Designing an antibody against a bacterial nucleotidyltransferase

The surface this antibody covers on its target, a bacterial nucleotidyltransferase, is a patch of loops and neighbouring helices, where hydrophobic side chains lie among exposed backbone groups and charged residues.

The target sequence is: MIKYGKFRDLLKLVEEQHHRLQALAKQADTELWVLQAVKESAVQRFETCWDCLWKVLKRYLNEELNLPEVPNAPNPILRLAGGALILPSSVGQWLKYALTRIDTSHDYSGEKADIALAILDDFVKDAVALYEKMTQERWQSDL

The starting antibody variable domains are: VH: QVQLQQSGTELVMPGASVKMSCKASGYTFISDYMHWVKQRPGQGLEWIGSIYPYTGYTSHNEKFKGKATLTVDESSSTAYMQLSSLTSEDSAVYFCSRIFAPGGDESYWGQGTSVTVSS VL: DIVLTQSPAILSVSPGERVSFSCRASQNVYLFVHWYQQRTNESPRLIIKYVSQLSSGIPSRFSGSGSGTDFTLSINSVESEDIADYYCQQTYDEEPTFGGGTKLELK

Structure prediction before any mutation:
Amino acid sequence: MIKYGKFRDLLKLVEEQHHRLQALAKQADTELWVLQAVKESAVQRFETCWDCLWKVLKRYLNEELNLPEVPNAPNPILRLAGGALILPSSVGQWLKYALTRIDTSHDYSGEKADIALAILDDFVKDAVALYEKMTQERWQSDL
Amino acid sequence: QVQLQQSGTELVMPGASVKMSCKASGYTFISDYMHWVKQRPGQGLEWIGSIYPYTGYTSHNEKFKGKATLTVDESSSTAYMQLSSLTSEDSAVYFCSRIFAPGGDESYWGQGTSVTVSS
Amino acid sequence: DIVLTQSPAILSVSPGERVSFSCRASQNVYLFVHWYQQRTNESPRLIIKYVSQLSSGIPSRFSGSGSGTDFTLSINSVESEDIADYYCQQTYDEEPTFGGGTKLELK
Repeated sequence: MIKYGKFRDLLKLVEEQHHRLQALAKQADTELWVLQAVKESAVQRFETCWDCLWKVLKRYLNEELNLPEVPNAPNPILRLAGGALILPSSVGQWLKYALTRIDTSHDYSGEKADIALAILDDFVKDAVALYEKMTQERWQSDL
Repeated sequence: QVQLQQSGTELVMPGASVKMSCKASGYTFISDYMHWVKQRPGQGLEWIGSIYPYTGYTSHNEKFKGKATLTVDESSSTAYMQLSSLTSEDSAVYFCSRIFAPGGDESYWGQGTSVTVSS
Repeated sequence: DIVLTQSPAILSVSPGERVSFSCRASQNVYLFVHWYQQRTNESPRLIIKYVSQLSSGIPSRFSGSGSGTDFTLSINSVESEDIADYYCQQTYDEEPTFGGGTKLELK
């Protein structure tokens, strides 16, 4: 039986920090160091959630769909999921999430962190849809 | 039990548009693709496109881009397809389908909507 | 674009005979080939998924095999209820496209 609790909890953390970042960006008196700390947190939460997500997806392809010889790497796993028609958007979009995860590794000096933040709304929407697909449960947002 | 109930037969004039519906029940509508398939009389199956209701993501066979517009209404668990600029080539039966059912080995198809474009 | 070519267009067999349906893809589609049955005036019905996995409720006389670009659906002893059109489908490129179909009829 696949355990989804860790993925769910990590995705809630991404969703929360994305929401908080949007609210802080609208406040005129937000100190720069606070905004930057929330941005760094959002990126780190994305990375952790992504790492959990593709491993759970690997287990789903193997255990729920009984696909043989499921690879142990994000890009081949995403291509299998695309062919199984379970991704809620294009494989190309999901490969962008994977690339973004690689690009943010230990580099948050601005440019690559901003790229990650720019895809966050799409990522949360897609990851929630995938969570509901794999678990057959409705997403219950804490927002 | 999963059911896909499609709207009734359409008789339309060339150049008009038609919008048909596919009402889903018995499964979580927003968590699965809805596909649309065309079949002309005596012809094979032709995939038109799909929509993922939760994300609104659509994909189309290149042949049908600009011809078919796919939408959903989550509150009524209903998928729609609108065909524009109708010609006699559009006279066909149109199916909605969950090509694969999650958690099961089942594929579910609606009964089809017949469209006849009269000259 | 991935093209699926089914052959022959029509198969005529006697009851109890073994029959095979051919589907050839224009490129490697790995395991992403599925087979559908459509009886006259009915909606299509999934019979095989992922090359060889029998769909729920489908009789064991149906089987699938193949790899790469060449795929086969087989019925090891045809029954009258099997008279239908058969379609292969690929989903490798996320566009679930169909082959042209093969009509099964009795002699």

Every structure and outcome here comes from prediction, not measurement. Numbering runs sequentially along each chain. Antibody residues are marked heavy-chain or light-chain, and all others belong to the target. Each trial alters the template, meaning the best design so far, and is judged against it.

Is this binder improved by isoleucine in place of heavy-chain Tyr33 and valine in place of light-chain Leu31?

Result: It appears not; predicted binding worsens. The tyrosine, in the binding loop CDR-H1, rests against target Leu85 and hydrogen-bonds to the Leu87 backbone. Isoleucine cannot make that bond and only grazes Leu85, while valine in CDR-L1 loses the contact with Pro68. Either loss could matter.

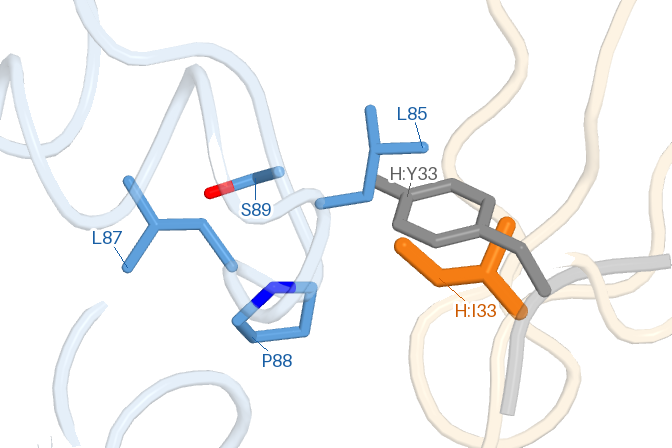
Isoleucine (orange) replaces heavy-chain Tyr33 (gray), with target Leu85 and Leu87 in blue. Each close-up shows one of several predicted models, with close polar atoms joined by dashes; a bond that most other predictions lack is treated as absent in the text.

Does asparagine in place of heavy-chain Thr28 strengthen the binder's hold on the target?

Result: Yes, it strengthens predicted binding and enters the template. This CDR-H1 threonine has no lasting contact, and asparagine merely brushes target Gln136, too little to explain the gain.

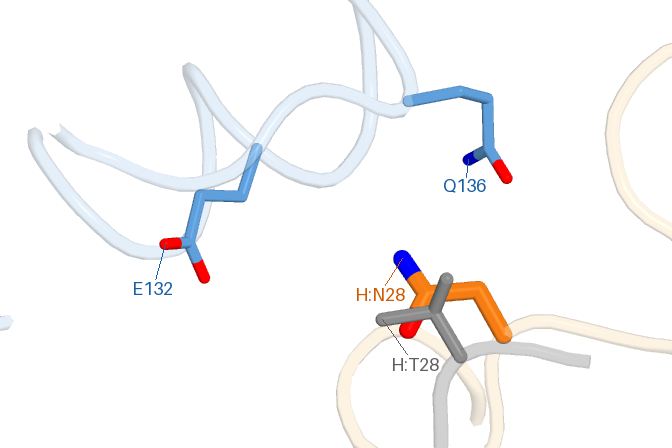
Asparagine replaces heavy-chain Thr28 near target Glu132 and Gln136.

If we put glutamine in place of heavy-chain Tyr57, do we lose affinity?

Result: Yes, predicted affinity falls sharply. The CDR-H2 ring lies across target Pro88, Ser89 and Ser90, and with glutamine the antibody cannot be placed reliably. A flexible polar side chain is probably a poor substitute for that flat face.

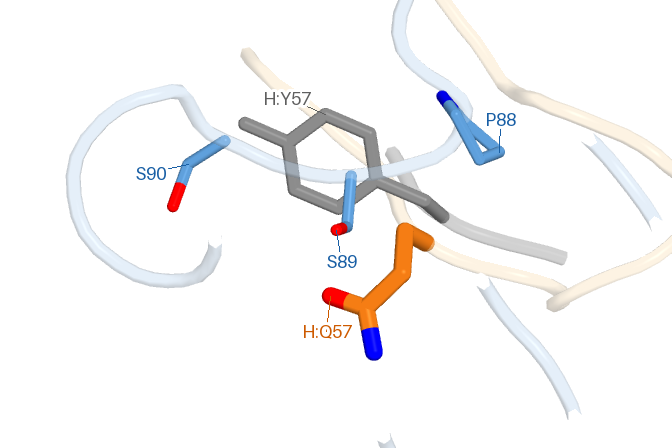
Glutamine replaces heavy-chain Tyr57 beside target Pro88, Ser89 and Ser90.

Is the binder improved by tryptophan in place of heavy-chain Asp32?

Result: It appears not; modelled binding worsens greatly. The CDR-H1 aspartate forms a salt bridge with target Lys133, which the bulky, neutral tryptophan hardly contacts. The antibody shifts and other contacts rearrange, suggesting that the charge pair helps set its position.

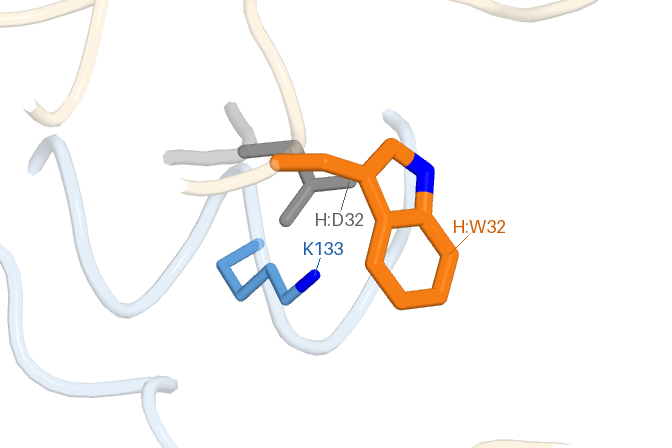
Tryptophan replaces heavy-chain Asp32 beside target Lys133.

Does valine in place of light-chain Thr91 strengthen the binder's hold?

Result: No, predicted binding gets much weaker. This CDR-L3 threonine hydrogen-bonds to the backbone of target Gly83 and sits against Leu85. Valine is nearly the same shape, with a methyl for the hydroxyl, yet yields no dependable bound structure. That points to the hydrogen bond as the important feature.

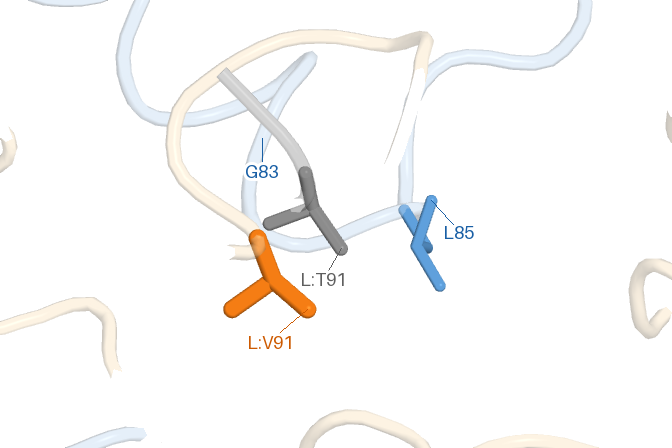
Valine replaces light-chain Thr91 beside target Gly83 and Leu85.

If we put leucine in place of heavy-chain Thr55, glutamate in place of heavy-chain Phe100 and leucine in place of light-chain Glu94, do we lose affinity?

Result: Yes, computed affinity falls steeply. In the template, the threonine hydrogen-bonds to the backbone of target Pro88, the glutamate to that of Val91, and the phenylalanine covers Leu85. The variant, whose placement is uncertain, removes both bonding groups and puts a charge where a hydrophobic contact was. The three effects cannot be separated.

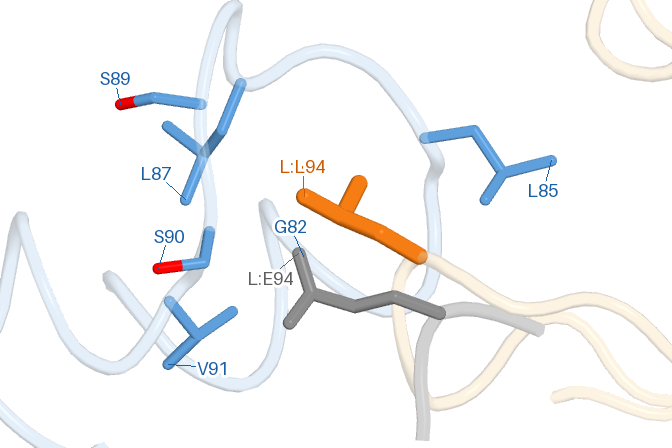
Leucine replaces light-chain Glu94, overlaid on the earlier pose, near target Gly82, Ser90 and Val91.

Is the binder improved by tyrosine in place of heavy-chain His35, alanine in place of heavy-chain Thr55 and arginine in place of light-chain Tyr92?

Result: It appears not; predicted binding is far worse, and no convincing complex emerges. Alanine lacks the hydroxyl that bonds to target Pro88. The original histidine and tyrosine only skim Leu85 and Gly83, respectively, but added bulk or charge there may also hurt.

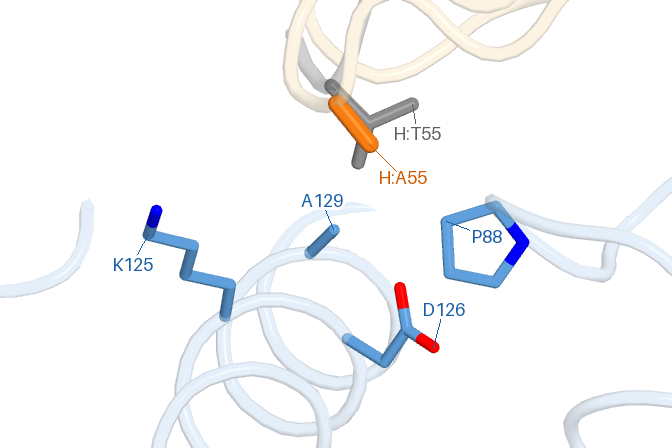
Alanine replaces heavy-chain Thr55 near target Pro88 and Lys125.

Does glycine in place of heavy-chain Tyr33 strengthen the binder's hold?

Result: No, modelled binding gets weaker. Glycine gives up the packing against target Leu85 and Leu87 along with the backbone hydrogen bond, and a new contact from heavy-chain Ile99 to Leu85 does not compensate. Unlike the first trial, this one isolates the tyrosine's value.

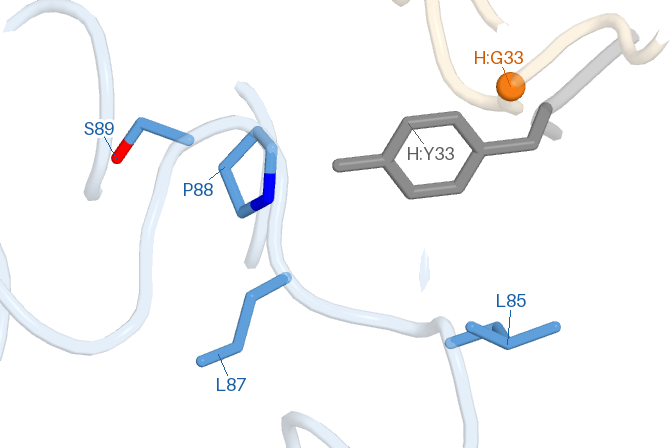
Glycine replaces heavy-chain Tyr33 beside target Leu85 and Leu87.

If we put histidine in place of heavy-chain Asn28, do we lose affinity?

Result: Yes, predicted affinity falls. Histidine brushes target Gln136 as asparagine does, and just reaches Glu137. These faint contacts leave the preference unexplained.

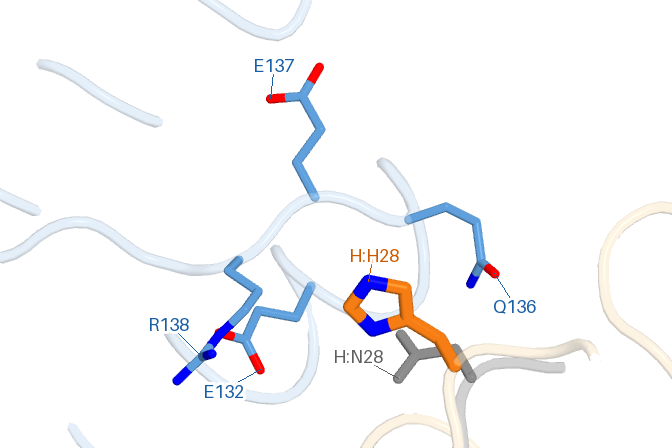
Histidine replaces heavy-chain Asn28 near target Gln136 and Glu137.

Is the binder improved by valine in place of heavy-chain Ser31, phenylalanine in place of heavy-chain Tyr57 and isoleucine in place of light-chain Leu31?

Result: It appears so; predicted binding improves, and all three join the template. Valine keeps the hydrogen bond from its backbone to target Lys133 and adds packing against Glu132 and Lys133, plausibly on their carbon stems. Phenylalanine still covers Ser89 and Ser90, and isoleucine firms up a marginal contact with Pro68. No single substitution can take the credit.

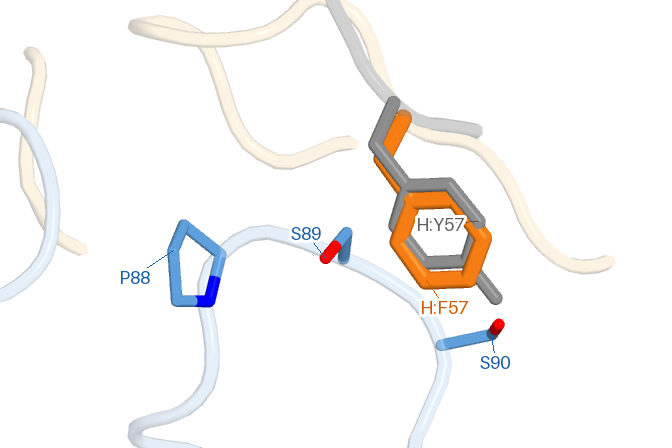
Phenylalanine replaces heavy-chain Tyr57 beside target Pro88, Ser89 and Ser90.

Do arginine in place of heavy-chain Gly56 and leucine in place of light-chain Phe32 strengthen the binder's hold?

Result: Yes, they strengthen computed binding, and both carry forward. Neither glycine nor arginine at this CDR-H2 position engages the target consistently, while leucine in CDR-L1 meets Leu80 and Gly83 just as phenylalanine does. The contacts do not reveal why the pair helps.

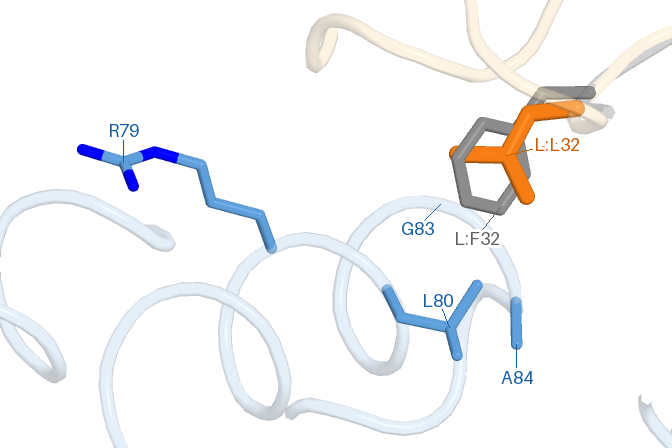
Leucine replaces light-chain Phe32 beside target Leu80 and Gly83.

If we put tyrosine in place of heavy-chain Asp32, do we lose affinity?

Result: Yes, expected affinity falls. The salt bridge gives way to glancing contacts with target Lys133 and Gln136. The antibody shifts, and light-chain Gln53 loses its hydrogen bond to the Asn66 backbone. Both aromatic replacements suggest that a small, negatively charged residue suits this position.

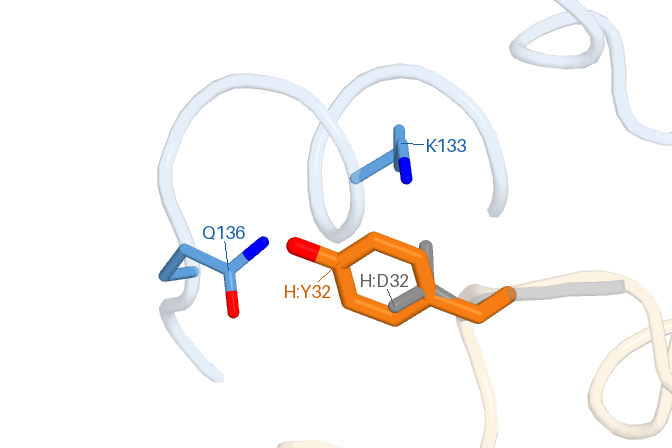
Tyrosine replaces heavy-chain Asp32 near target Lys133 and Gln136.

Is the binder improved by tryptophan in place of heavy-chain Phe57 and leucine in place of light-chain Thr91?

Result: It appears not; predicted binding worsens. Tryptophan retains target Ser89 and Ser90 but loses Pro88. Leucine lies against Gly83 and Leu85 without the hydrogen bond to Gly83. This agrees with the earlier valine result, although the larger ring may share the blame.

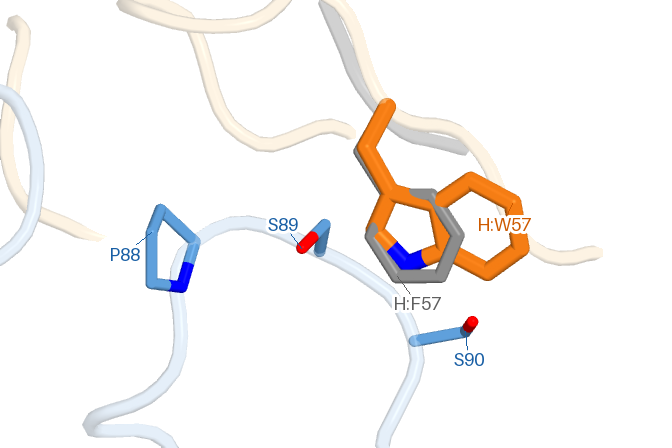
Tryptophan replaces heavy-chain Phe57 near target Pro88, Ser89 and Ser90.

Does valine in place of heavy-chain Thr55 strengthen the binder's hold?

Result: No, modelled binding gets weaker. Valine still touches target Pro88 but cannot hydrogen-bond to its backbone. With shape and packing preserved, the missing hydroxyl is the likely cause.

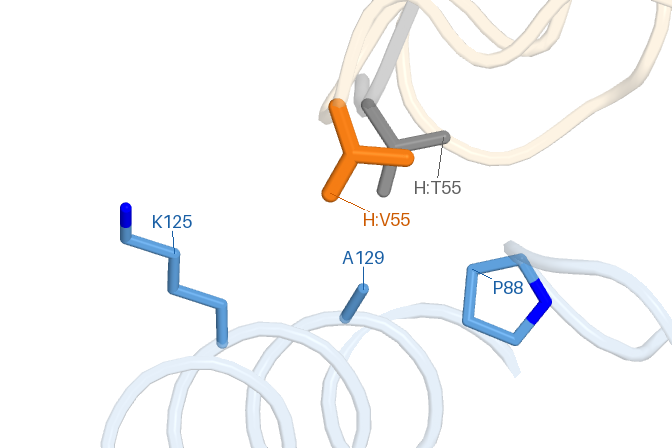
Valine replaces heavy-chain Thr55 near target Pro88, Lys125 and Ala129.

If we put tyrosine back in place of heavy-chain Phe57, do we lose affinity?

Result: No, predicted affinity stays about the same, and the template keeps phenylalanine. Both rings span target Pro88, Ser89 and Ser90, so here a hydroxyl seems unimportant. The earlier gain that accompanied phenylalanine therefore probably owes more to one or both of its companion substitutions.

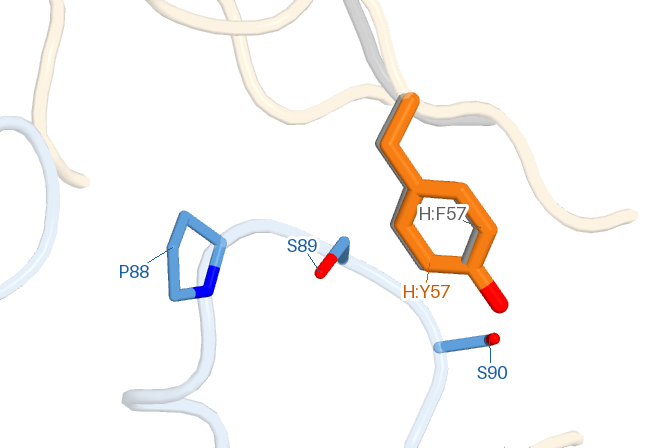
Tyrosine replaces heavy-chain Phe57 beside target Pro88, Ser89 and Ser90.

Is the binder improved by valine in place of heavy-chain Tyr33 and tryptophan in place of heavy-chain Tyr52?

Result: It appears not; computed binding worsens severely. Tryptophan preserves the CDR-H2 contact with target Pro88, but valine forfeits the Leu85 packing and the Leu87 hydrogen bond. Heavy-chain Val31 also lets go of Lys133. The loss fits the other replacements of heavy-chain Tyr33, though tryptophan may contribute.

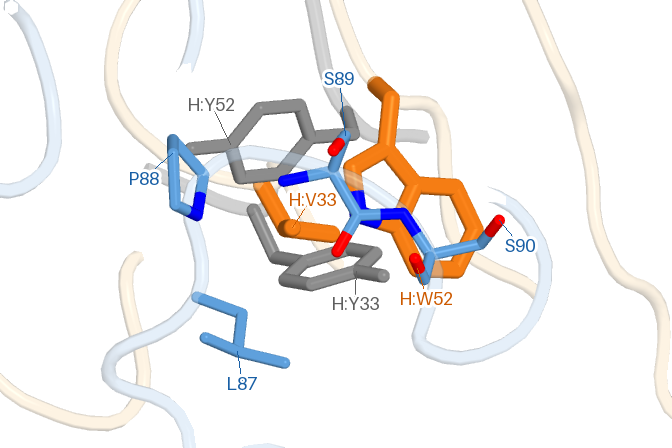
Valine and tryptophan replace heavy-chain Tyr33 and Tyr52 near target Leu87 and Pro88, with the old binder overlaid on the new pose.

Do lysine in place of heavy-chain Tyr54, serine in place of heavy-chain Phe57 and leucine in place of heavy-chain Pro102 strengthen the binder's hold?

Result: No, predicted binding gets far weaker. Lysine stays against target Ala129 and gains a salt bridge with Glu132, but serine reaches only Ser89, and leucine in CDR-H3 trades the proline's contact with Ile86 for one with Lys133. Lost packing may outweigh the new charge pair.

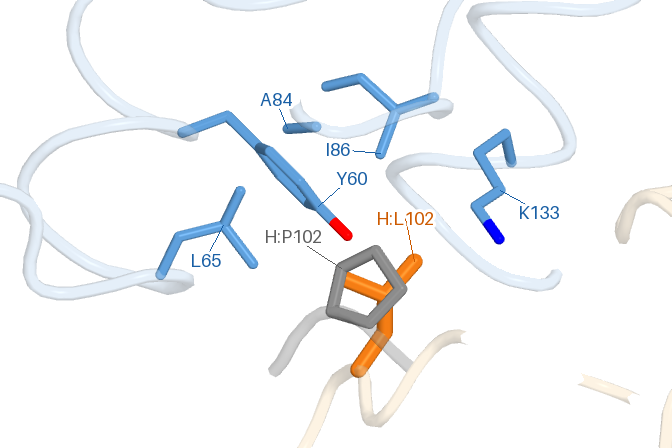
Leucine replaces heavy-chain Pro102 near target Ala84, Ile86 and Lys133.

The best design overall is: VH: QVQLQQSGTELVMPGASVKMSCKASGYNFIVDYMHWVKQRPGQGLEWIGSIYPYTRFTSHNEKFKGKATLTVDESSSTAYMQLSSLTSEDSAVYFCSRIFAPGGDESYWGQGTSVTVSS VL: DIVLTQSPAILSVSPGERVSFSCRASQNVYILVHWYQQRTNESPRLIIKYVSQLSSGIPSRFSGSGSGTDFTLSINSVESEDIADYYCQQTYDEEPTFGGGTKLELK

It carries heavy-chain Asn28, Val31, Arg56 and Phe57 with light-chain Ile31 and Leu32. It is predicted to bind far better than the starting antibody, through a confidently modelled interface.

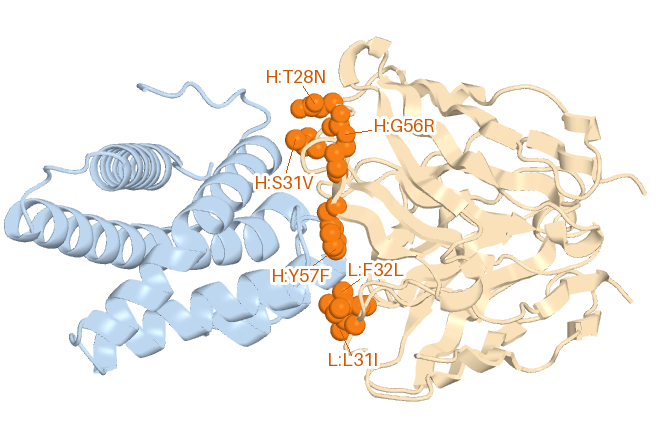
The final complex shows the target in pale blue, the binder in pale orange and the substituted side chains as orange spheres.

The predictions favor a binder that combines hydrophobic packing with hydrogen bonds to the target backbone between Gly83 and Val91. Heavy-chain Tyr33, heavy-chain Thr55 and light-chain Thr91 supply hydroxyls for Leu87, Pro88 and Gly83, respectively. Heavy-chain position 57 does best with phenylalanine or tyrosine over Pro88 to Ser90, and heavy-chain position 32 with aspartate facing Lys133. Heavy-chain Phe100 on Leu85, heavy-chain Pro102 on Ile86 and light-chain Glu94 at Val91 also look worth keeping, though none is tested alone.

Around that core, the predictions favor asparagine at heavy-chain position 28 and, on the evidence of combined substitutions only, aliphatic side chains at heavy-chain position 31 and light-chain positions 31 and 32. They argue against trading the backbone-binding hydroxyls for hydrocarbon, replacing the aspartate with a bulky aromatic, or removing the rings at heavy-chain positions 33 and 57.